The binder covered a mixed surface on an exonuclease domain-containing protein from the Bacillus cereus group: hydrophobic strands, a cluster of acidic side chains and the loops around them.

Target sequence: MDRDQFVLLDTETIGLTLTDQIIEISVIDLNGNILLNSLVKPTINIPAEAASIHGITNAMVHDAPSWKAIYKELREVTVGKTLLIYNDEYDIGMIENTCIANKIEFKNLRILNPNVL

Starting 94-residue minibinder: SDEAIERIAAFFSRRFPRELRALLYAAVSRIRRAFRLPEEARRRARREVLAEVERYRDLFGPDHRRRMFRRMMKLLHFIIALLEIEREERRRRQ

Structure prediction before any mutation:
Amino acid sequence: MDRDQFVLLDTETIGLTLTDQIIEISVIDLNGNILLNSLVKPTINIPAEAASIHGITNAMVHDAPSWKAIYKELREVTVGKTLLIYNDEYDIGMIENTCIANKIEFKNLRILNPNVL
Amino acid sequence: SDEAIERIAAFFSRRFPRELRALLYAAVSRIRRAFRLPEEARRRARREVLAEVERYRDLFGPDHRRRMFRRMMKLLHFIIALLEIEREERRRRQ
């Protein structure tokens, strides 16, 4: 099992419900190199209450890339790689929700739960 | 490698409150020490560390707890996975 085949993913979302969209996404390899780190412009406003919790405001995402652009980049940096995803597929669910909100077909990502290692 | 663990931990914890970051780094230290133990003792130590971390969830409100606690647990499992991969790499070289 080669460390270079794995990447780590982290996201921030508007809220924590199954319908929330990603507003920040990061991909880092097992050497600590950042492969993707970007804000994402959501298709809806970020409520002030949510912004007070995670610190990401509508002003911050106003000029951020769309999910369409970011999802393309996510696919590119994960080609041939396995995403280590913990927490019962929460992050994958948020990617699926964000694809749905942006009318983008969700494509399979190669994932592995780190607990099976 | 210690450098990779440090970069990953620093990056994912960049927005953590001071108290959560301290809990994280203490947990990481205990997990790294556990990886010097035989497999059964290692697994037991990992369970004990994760259980101890779980006891701190009540320091956070419902929304804060769901968000920050989830991220901390995710990061701990990433570090465990990196250590397992590094251990397997060493085994293969021997």
């Amino acid at each position: 099992m080669d460390r270079d085949q794995f990447v780590l993913l982290d996201t921030e979302t508007i809220g924590l419900t199954l319908t929330d969209q990603i507003i920040e996404i990061s991909v880092i390899d097992l050497n600590g190199n950042i492969l993707l780190n970007s804000l994402v412009k959501p298709t809806i406003n970020i409520p002030a209450e949510a912004a007070s919790i995670h610190g990401i405001t509508n002003a911050m995402v106003h000029d951020a890339p769309s999910w369409k652009a970011i999802y393309k980049e996510l696919r590119e940096v994960t080609v041939g790689k396995t995403l280590l995803i913990y927490n019962d597929e929460y992050d994958i669910g948020m990617i699926e929700n964000t694809c749905i909100a942006n009318k983008i077909e969700f494509k399979n990502l190669r994932i592995l739960n780190p607990n099976v290692l | 490698s210690d450098e990779a663990i440090e970069r990953i931990a620093a990056f994912f914890s960049r927005r953590f409150p001071r108290e959560l970051r301290a809990l994280l780094y203490a947990a990481v230290s205990r997990i790294r020490r556990a990886f010097r133990l035989p497999e059964e003792a290692r697994r037991r130590a990992r369970r004990e560390v994760l259980a101890e971390v779980e006891r701190y969830r009540d320091l956070f409100g419902p929304d804060h707890r769901r968000r920050m606690f989830r991220r901390m647990m995710k990061l701990l499992h990433f570090i465990i996975a990196l250590l397992e991969i590094e251990r397997e790499e060493r085994r293969r070289r021997q």

Binder helix 1 lay against the target's Leu8, Ile28 and Leu30. Helix 4 presented basic residues to the target's Asp10, Glu12 and Asp91, then ran past its Tyr86 toward its N-terminus. All structures and outcomes here were computed, not measured. Each round changed two binder residues in the baseline, the best design up to that point.

### Round 1

With Arg14→His and Glu89→Trp, the binder was predicted to engage the target less strongly than the baseline did. Arg14 had formed a salt bridge with target Glu24, and Glu89 with target Arg3. His14 found no stable partner and Trp89 only grazed target Met1, so lost charge pairing was a plausible cause.

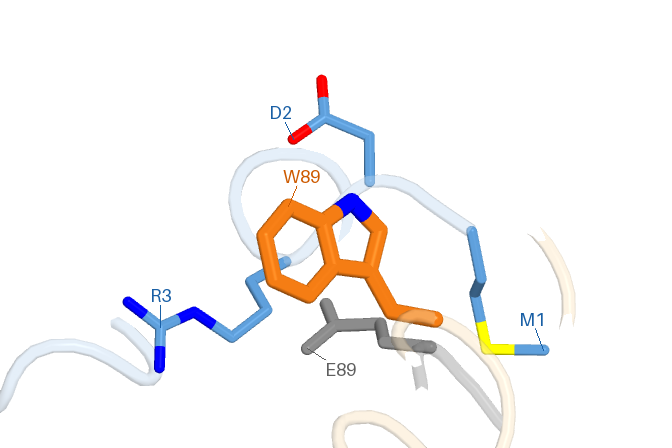
Glu89→Trp near target Met1, Asp2 and Arg3, with the old side chain gray, the new one orange and target residues blue. Throughout, dashed lines are the polar contacts of just the one model drawn; the discussion ignores those that don't recur across predictions.

### Round 2

The affinity of the Ile8→Gln and Arg71→Gln variant was estimated to be far below the baseline's. Ile8 had rested on target Leu8 and Leu30, while Arg71 had paired with target Asp10 and Glu12. Glutamine offers neither a hydrophobic tip nor a charge, but the variant could not be placed reliably on the target, leaving its contacts unknown.

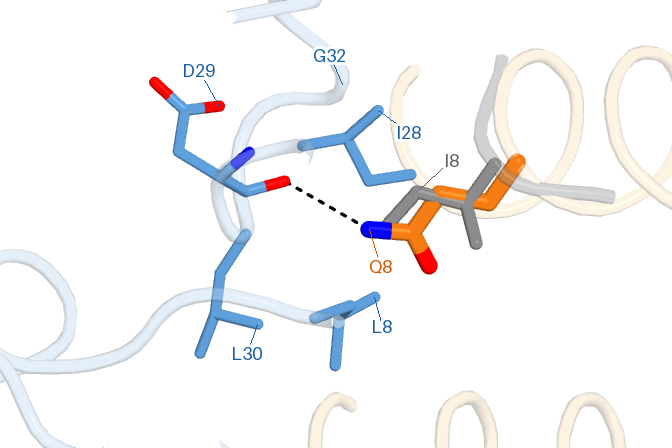
Ile8→Gln beside target Leu8, Ile28 and Leu30.

### Round 3

Modelled binding with His77→Lys and Arg92→Glu was judged worse than the baseline's. Lys77 stayed against target Tyr86 and hydrogen-bonded to it through backbone, but lost histidine's hydrogen bond to target Asn115. Near the end of helix 4, Glu92 kept little of arginine's contact with target Met1.

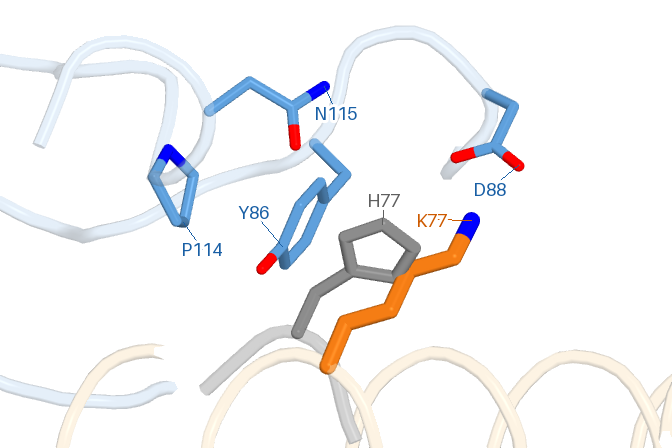
His77→Lys with target Tyr86, Pro114 and Asn115.

### Round 4

The prediction for Lys74→Tyr and Glu89→Gln was much weaker binding. Lys74 had bridged target Asp10 and Asp91, whereas tyrosine kept only the packing against target Tyr86. Gln89 also gave up the salt bridge to target Arg3. Taking a positive charge away from two aspartates was probably costly, though neither change was tested alone.

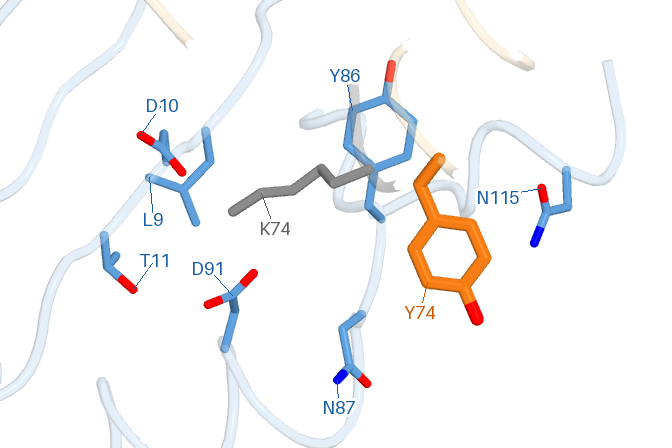
Lys74→Tyr among target Asp10, Tyr86 and Asp91.

### Round 5

Introducing His77→Phe and Glu89→Tyr decreased the predicted affinity. Phenylalanine still leaned on target Tyr86, but its ring could not hydrogen-bond to target Asn115. Tyr89 merely brushed target Met1. As in rounds 1 and 4, a decline accompanied the loss of Glu89's pairing with target Arg3, suggesting that it mattered.

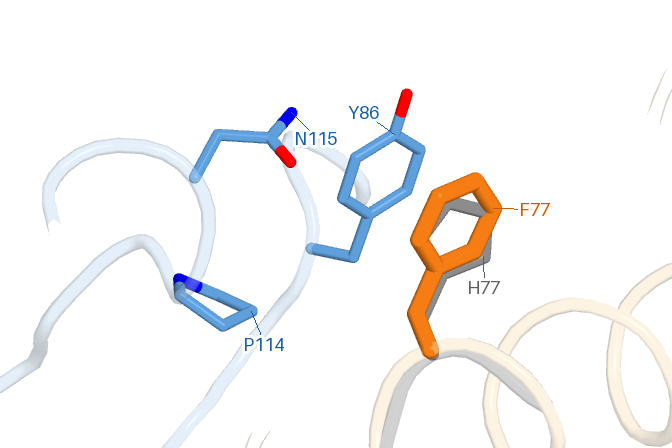
His77→Phe with target Tyr86, Pro114 and Asn115.

### Round 6

The Arg66→Glu and Arg71→Asn variant was predicted to engage the target about as strongly as the baseline, which was retained. Position 66 let go of target Leu16, and position 71 lost its salt bridges to target Asp10 and Glu12. Those bridges were apparently dispensable here, which pointed toward Ile8→Gln as the larger problem in round 2.

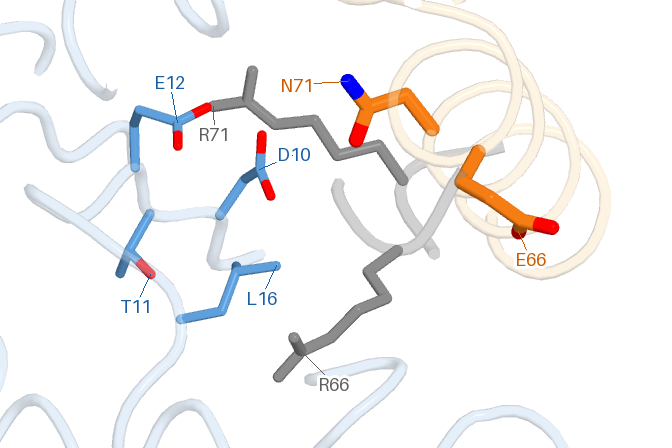
Arg71→Asn and Arg66→Glu near target Asp10, Glu12 and Leu16.

### Round 7

Estimated affinity with Ala4→Ser and Arg15→Asn was close to the baseline's. Serine, also small, sat against target Asn31 as alanine had. Asn15, in the loop after helix 1, lost the salt bridge to target Glu24, perhaps tolerably because binder Arg14 also paired with that glutamate.

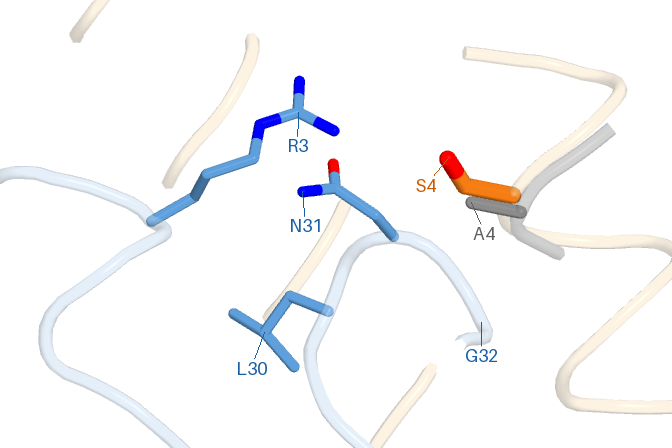
Ala4→Ser beside target Leu30, Asn31 and Gly32.

### Round 8

Computed binding with Arg14→Lys and Leu82→Val was judged roughly equivalent to the baseline's. Lysine kept the charge but not the bridge to target Glu24, while valine still reached target Leu30. Either loop arginine thus seemed individually expendable, making Glu89→Trp the likelier cause in round 1.

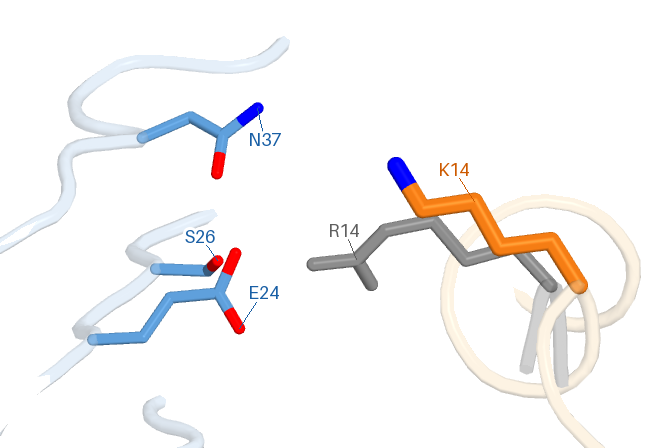
Arg14→Lys near target Glu24, Ser26 and Asn37.

### Round 9

Arg15→Lys and Arg70→Ala were expected to leave binding essentially unchanged. Here lysine did preserve the salt bridge to target Glu24. Alanine lost Arg70's contact with target Tyr90, which apparently contributed little.

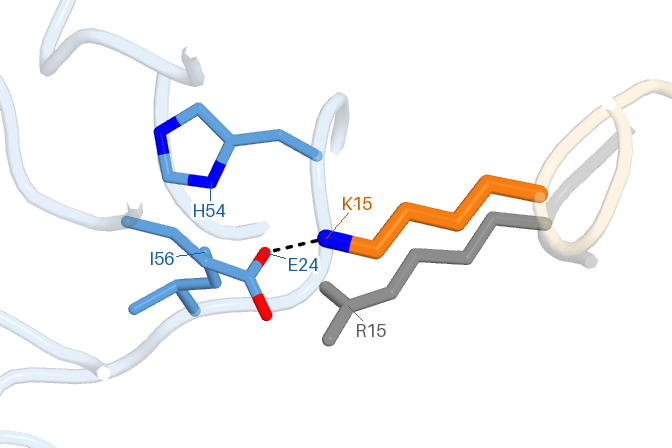
Arg15→Lys with target Glu24, His54 and Ile56.

### Round 10

Introducing Ile8→Leu and Asp63→Phe left the predicted affinity about the same. The new leucine kept touching target Leu8 and exchanged target Leu30 for Ile28 and Gly32, consistent with that patch accepting either aliphatic shape. Phe63, in a loop, settled against target Leu16 and Ile53, which aspartate had hardly reached, without an evident net benefit.

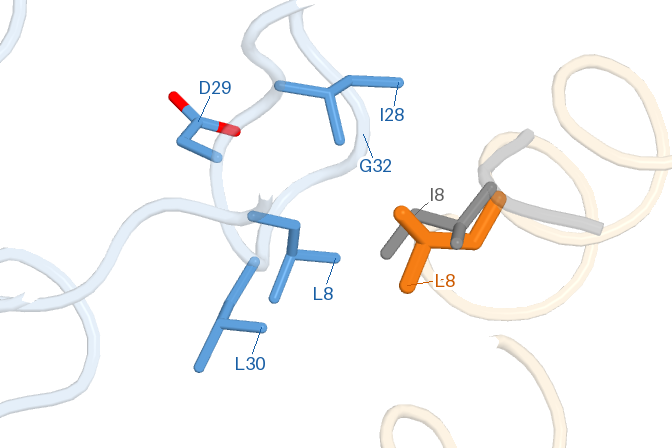
Ile8→Leu among target Leu8, Ile28, Leu30 and Gly32.

### Round 11

With Arg15→Met and Ala81→Leu, the modelled binder engaged the target far less strongly than the baseline did. Met15 lost the bridge to target Glu24, a loss tolerated in round 7. Leu81 added target Leu84 and Leu117 to alanine's contact with Pro114, but binder Ile85 came away from target Phe6 and Leu117. The extra bulk may have disturbed the seating of helix 4.

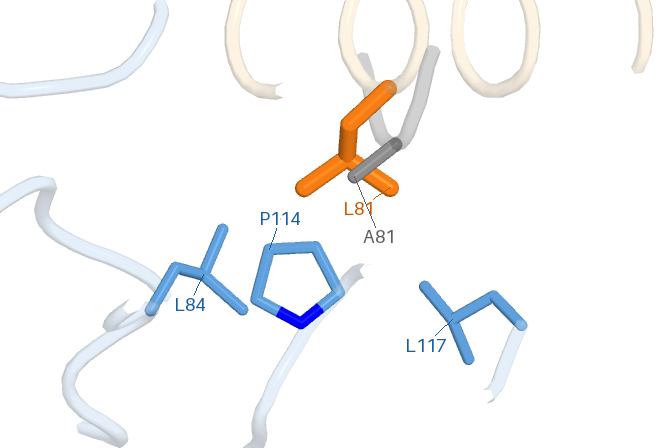
Ala81→Leu against target Leu84, Pro114 and Leu117.

### Round 12

The Leu82→Glu and Ile85→Glu variant had a lower estimated affinity than the baseline. Glu82 traded packing on target Leu30 for a salt bridge with target Arg3, and Glu85 lost isoleucine's contacts with target Arg3, Phe6 and Leu117. The new ion pair seemingly could not repay the lost hydrophobic packing.

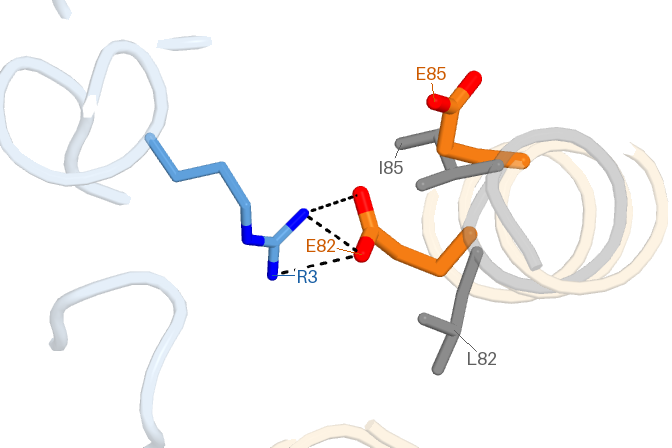
Ile85→Glu and Leu82→Glu near target Arg3, with the old binder laid onto the new pose.

### Round 13

Predicted binding with His77→Trp and Arg92→Glu was judged better, and this variant became the baseline. Histidine had touched target Tyr86 and hydrogen-bonded to Asn115; the larger indole spread across target Tyr86, Pro114 and Asn115. Glu92 again had little contact with target Met1. Round 3 had also carried Arg92→Glu, so the difference between those variants lay at position 77, probably in tryptophan's broader packing.

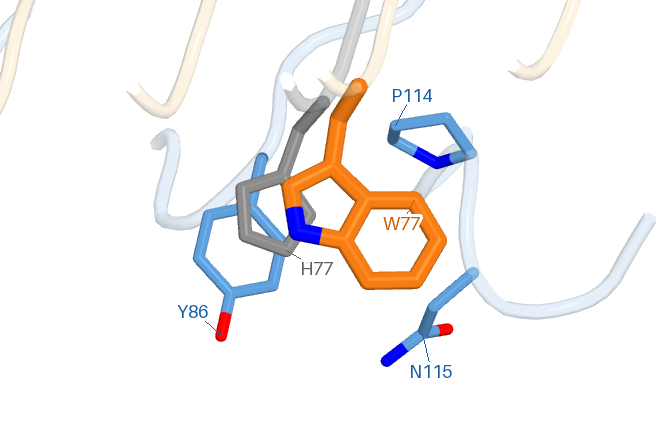
His77→Trp with target Tyr86, Pro114 and Asn115.

### Round 14

Arg70→Tyr and Lys74→Trp were expected to weaken binding greatly relative to the new baseline. There, Arg70 had paired with target Asp91, while Lys74 had bridged target Asp10 and Asp91 and hydrogen-bonded to the backbone of Leu9. Tyr70 made no lasting contact, and Trp74 only rested on target Tyr86. As in round 4, an aromatic ring seemed a poor substitute for lysine at this acidic site.

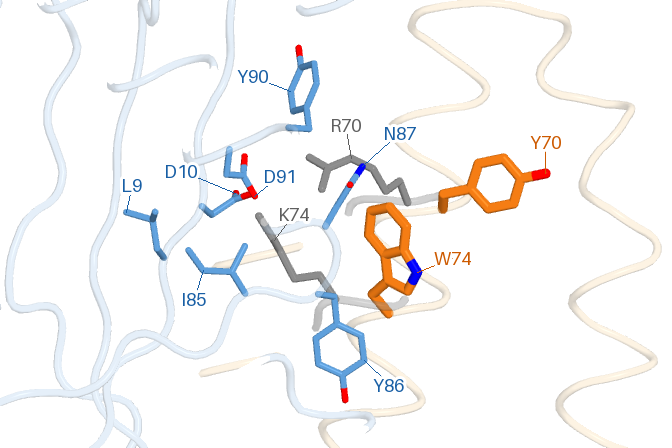
Lys74→Trp and Arg70→Tyr near target Asp10, Tyr86, Tyr90 and Asp91.

### Round 15

Introducing Ile8→His and His64→Met decreased the computed affinity. His8 gained a hydrogen bond to the backbone of target Asp29 but lost target Leu30, and Met64 gave up histidine's packing on target Leu16 and Ile53. Either loss of nonpolar contact could have been responsible.

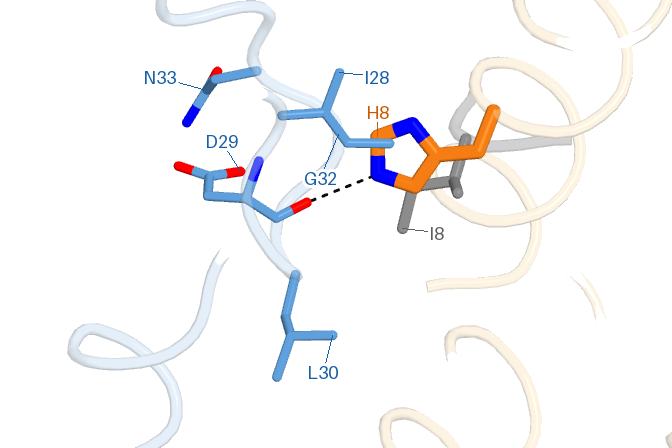
Ile8→His beside target Ile28, Asp29 and Leu30.

### Round 16

The Glu84→Asn and Ile85→Met variant was predicted to engage the target less strongly than the baseline. Asn84 hydrogen-bonded to the backbone of target Leu117, which glutamate had only skimmed. Met85 kept target Met1, Arg3 and Phe6 and added Leu30 and Leu117. These gains did not explain the decline, although some contacts of binder Ile8 and Arg67 disappeared elsewhere.

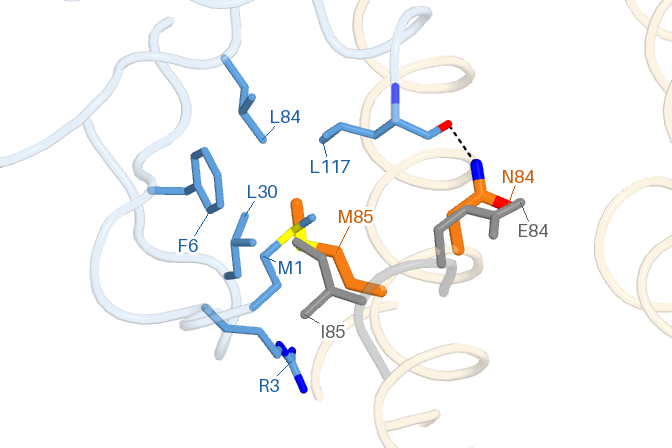
Ile85→Met and Glu84→Asn near target Met1, Phe6 and Leu117.

### Round 17

Estimated affinity with Phe12→Ala and Arg70→Glu was higher than the baseline's, and both changes were carried forward. The local contacts did not explain it: Ala12 lost most of phenylalanine's packing on target Leu8, Asp10 and Ile28, and Glu70 left target Tyr90 and Asp91 to sit near the like-charged Asp88. Rearrangement may have helped, since binder Arg67 switched a salt bridge from target Glu12 to Asp88 and binder His64 gained target Gly15. Neither change could be credited separately.

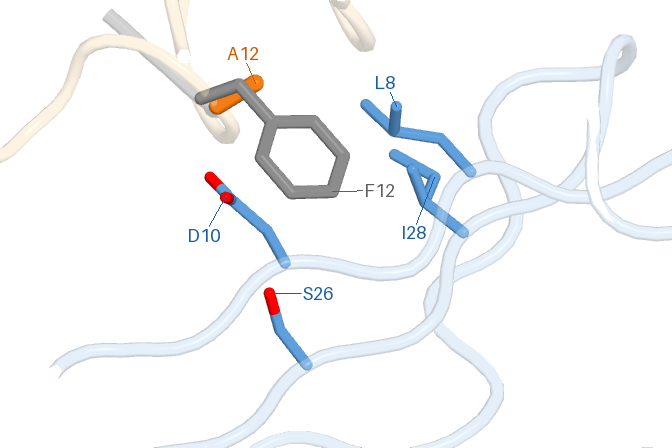
Phe12→Ala beside target Leu8, Asp10 and Ile28.

### Round 18

Modelled binding with Arg65→Asn and Arg67→Tyr was judged far worse than that baseline's. Asn65 lost only a glancing contact with target Ile53. Arg67, however, had bridged target Asp88 and Asp91 and lain against Leu16 and Tyr90, whereas tyrosine touched only target Glu12. Losing that charge and reach was the likelier cause.

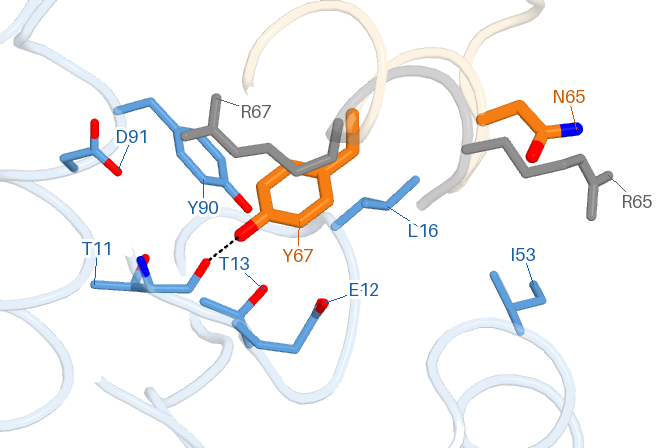
Arg67→Tyr and Arg65→Asn near target Glu12, Leu16, Tyr90 and Asp91.

### What the predictions favored

The best design came from round 17 and combined Phe12→Ala, Arg70→Glu, His77→Trp and Arg92→Glu. Its predicted binding was far better than the starting design's, with a confidently modelled interface.

Final sequence: SDEAIERIAAFASRRFPRELRALLYAAVSRIRRAFRLPEEARRRARREVLAEVERYRDLFGPDHRRRMFERMMKLLWFIIALLEIEREERRERQ

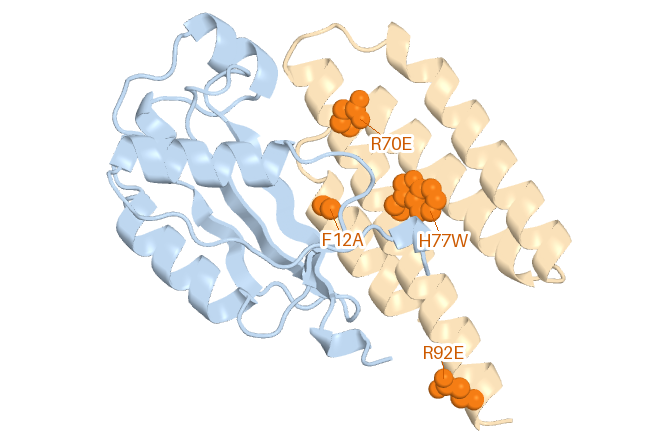
The final complex, with the target pale blue, the binder pale orange and side chains that differ from the start as orange spheres.

The predictions favored long, positive side chains at two binder positions: Lys74 for target Asp10 and Asp91, and Arg67 for target Asp88 and Asp91. They also favored tryptophan at 77 across target Tyr86, Pro114 and Asn115, isoleucine or leucine at 8, and glutamate at 89 opposite target Arg3. Binder Phe11 and Phe78 covered the hydrophobic strands but were never varied, while the arginines at 14, 15, 66, 70 and 71 each appeared replaceable.

Because changes came in pairs, these preferences remained inferences. On that footing, the predictions argued against aromatic residues at binder positions 67 and 74, polar ones at 8, extra bulk at 81, neutral ones at 89, and acids in place of the hydrophobic pair at 82 and 85.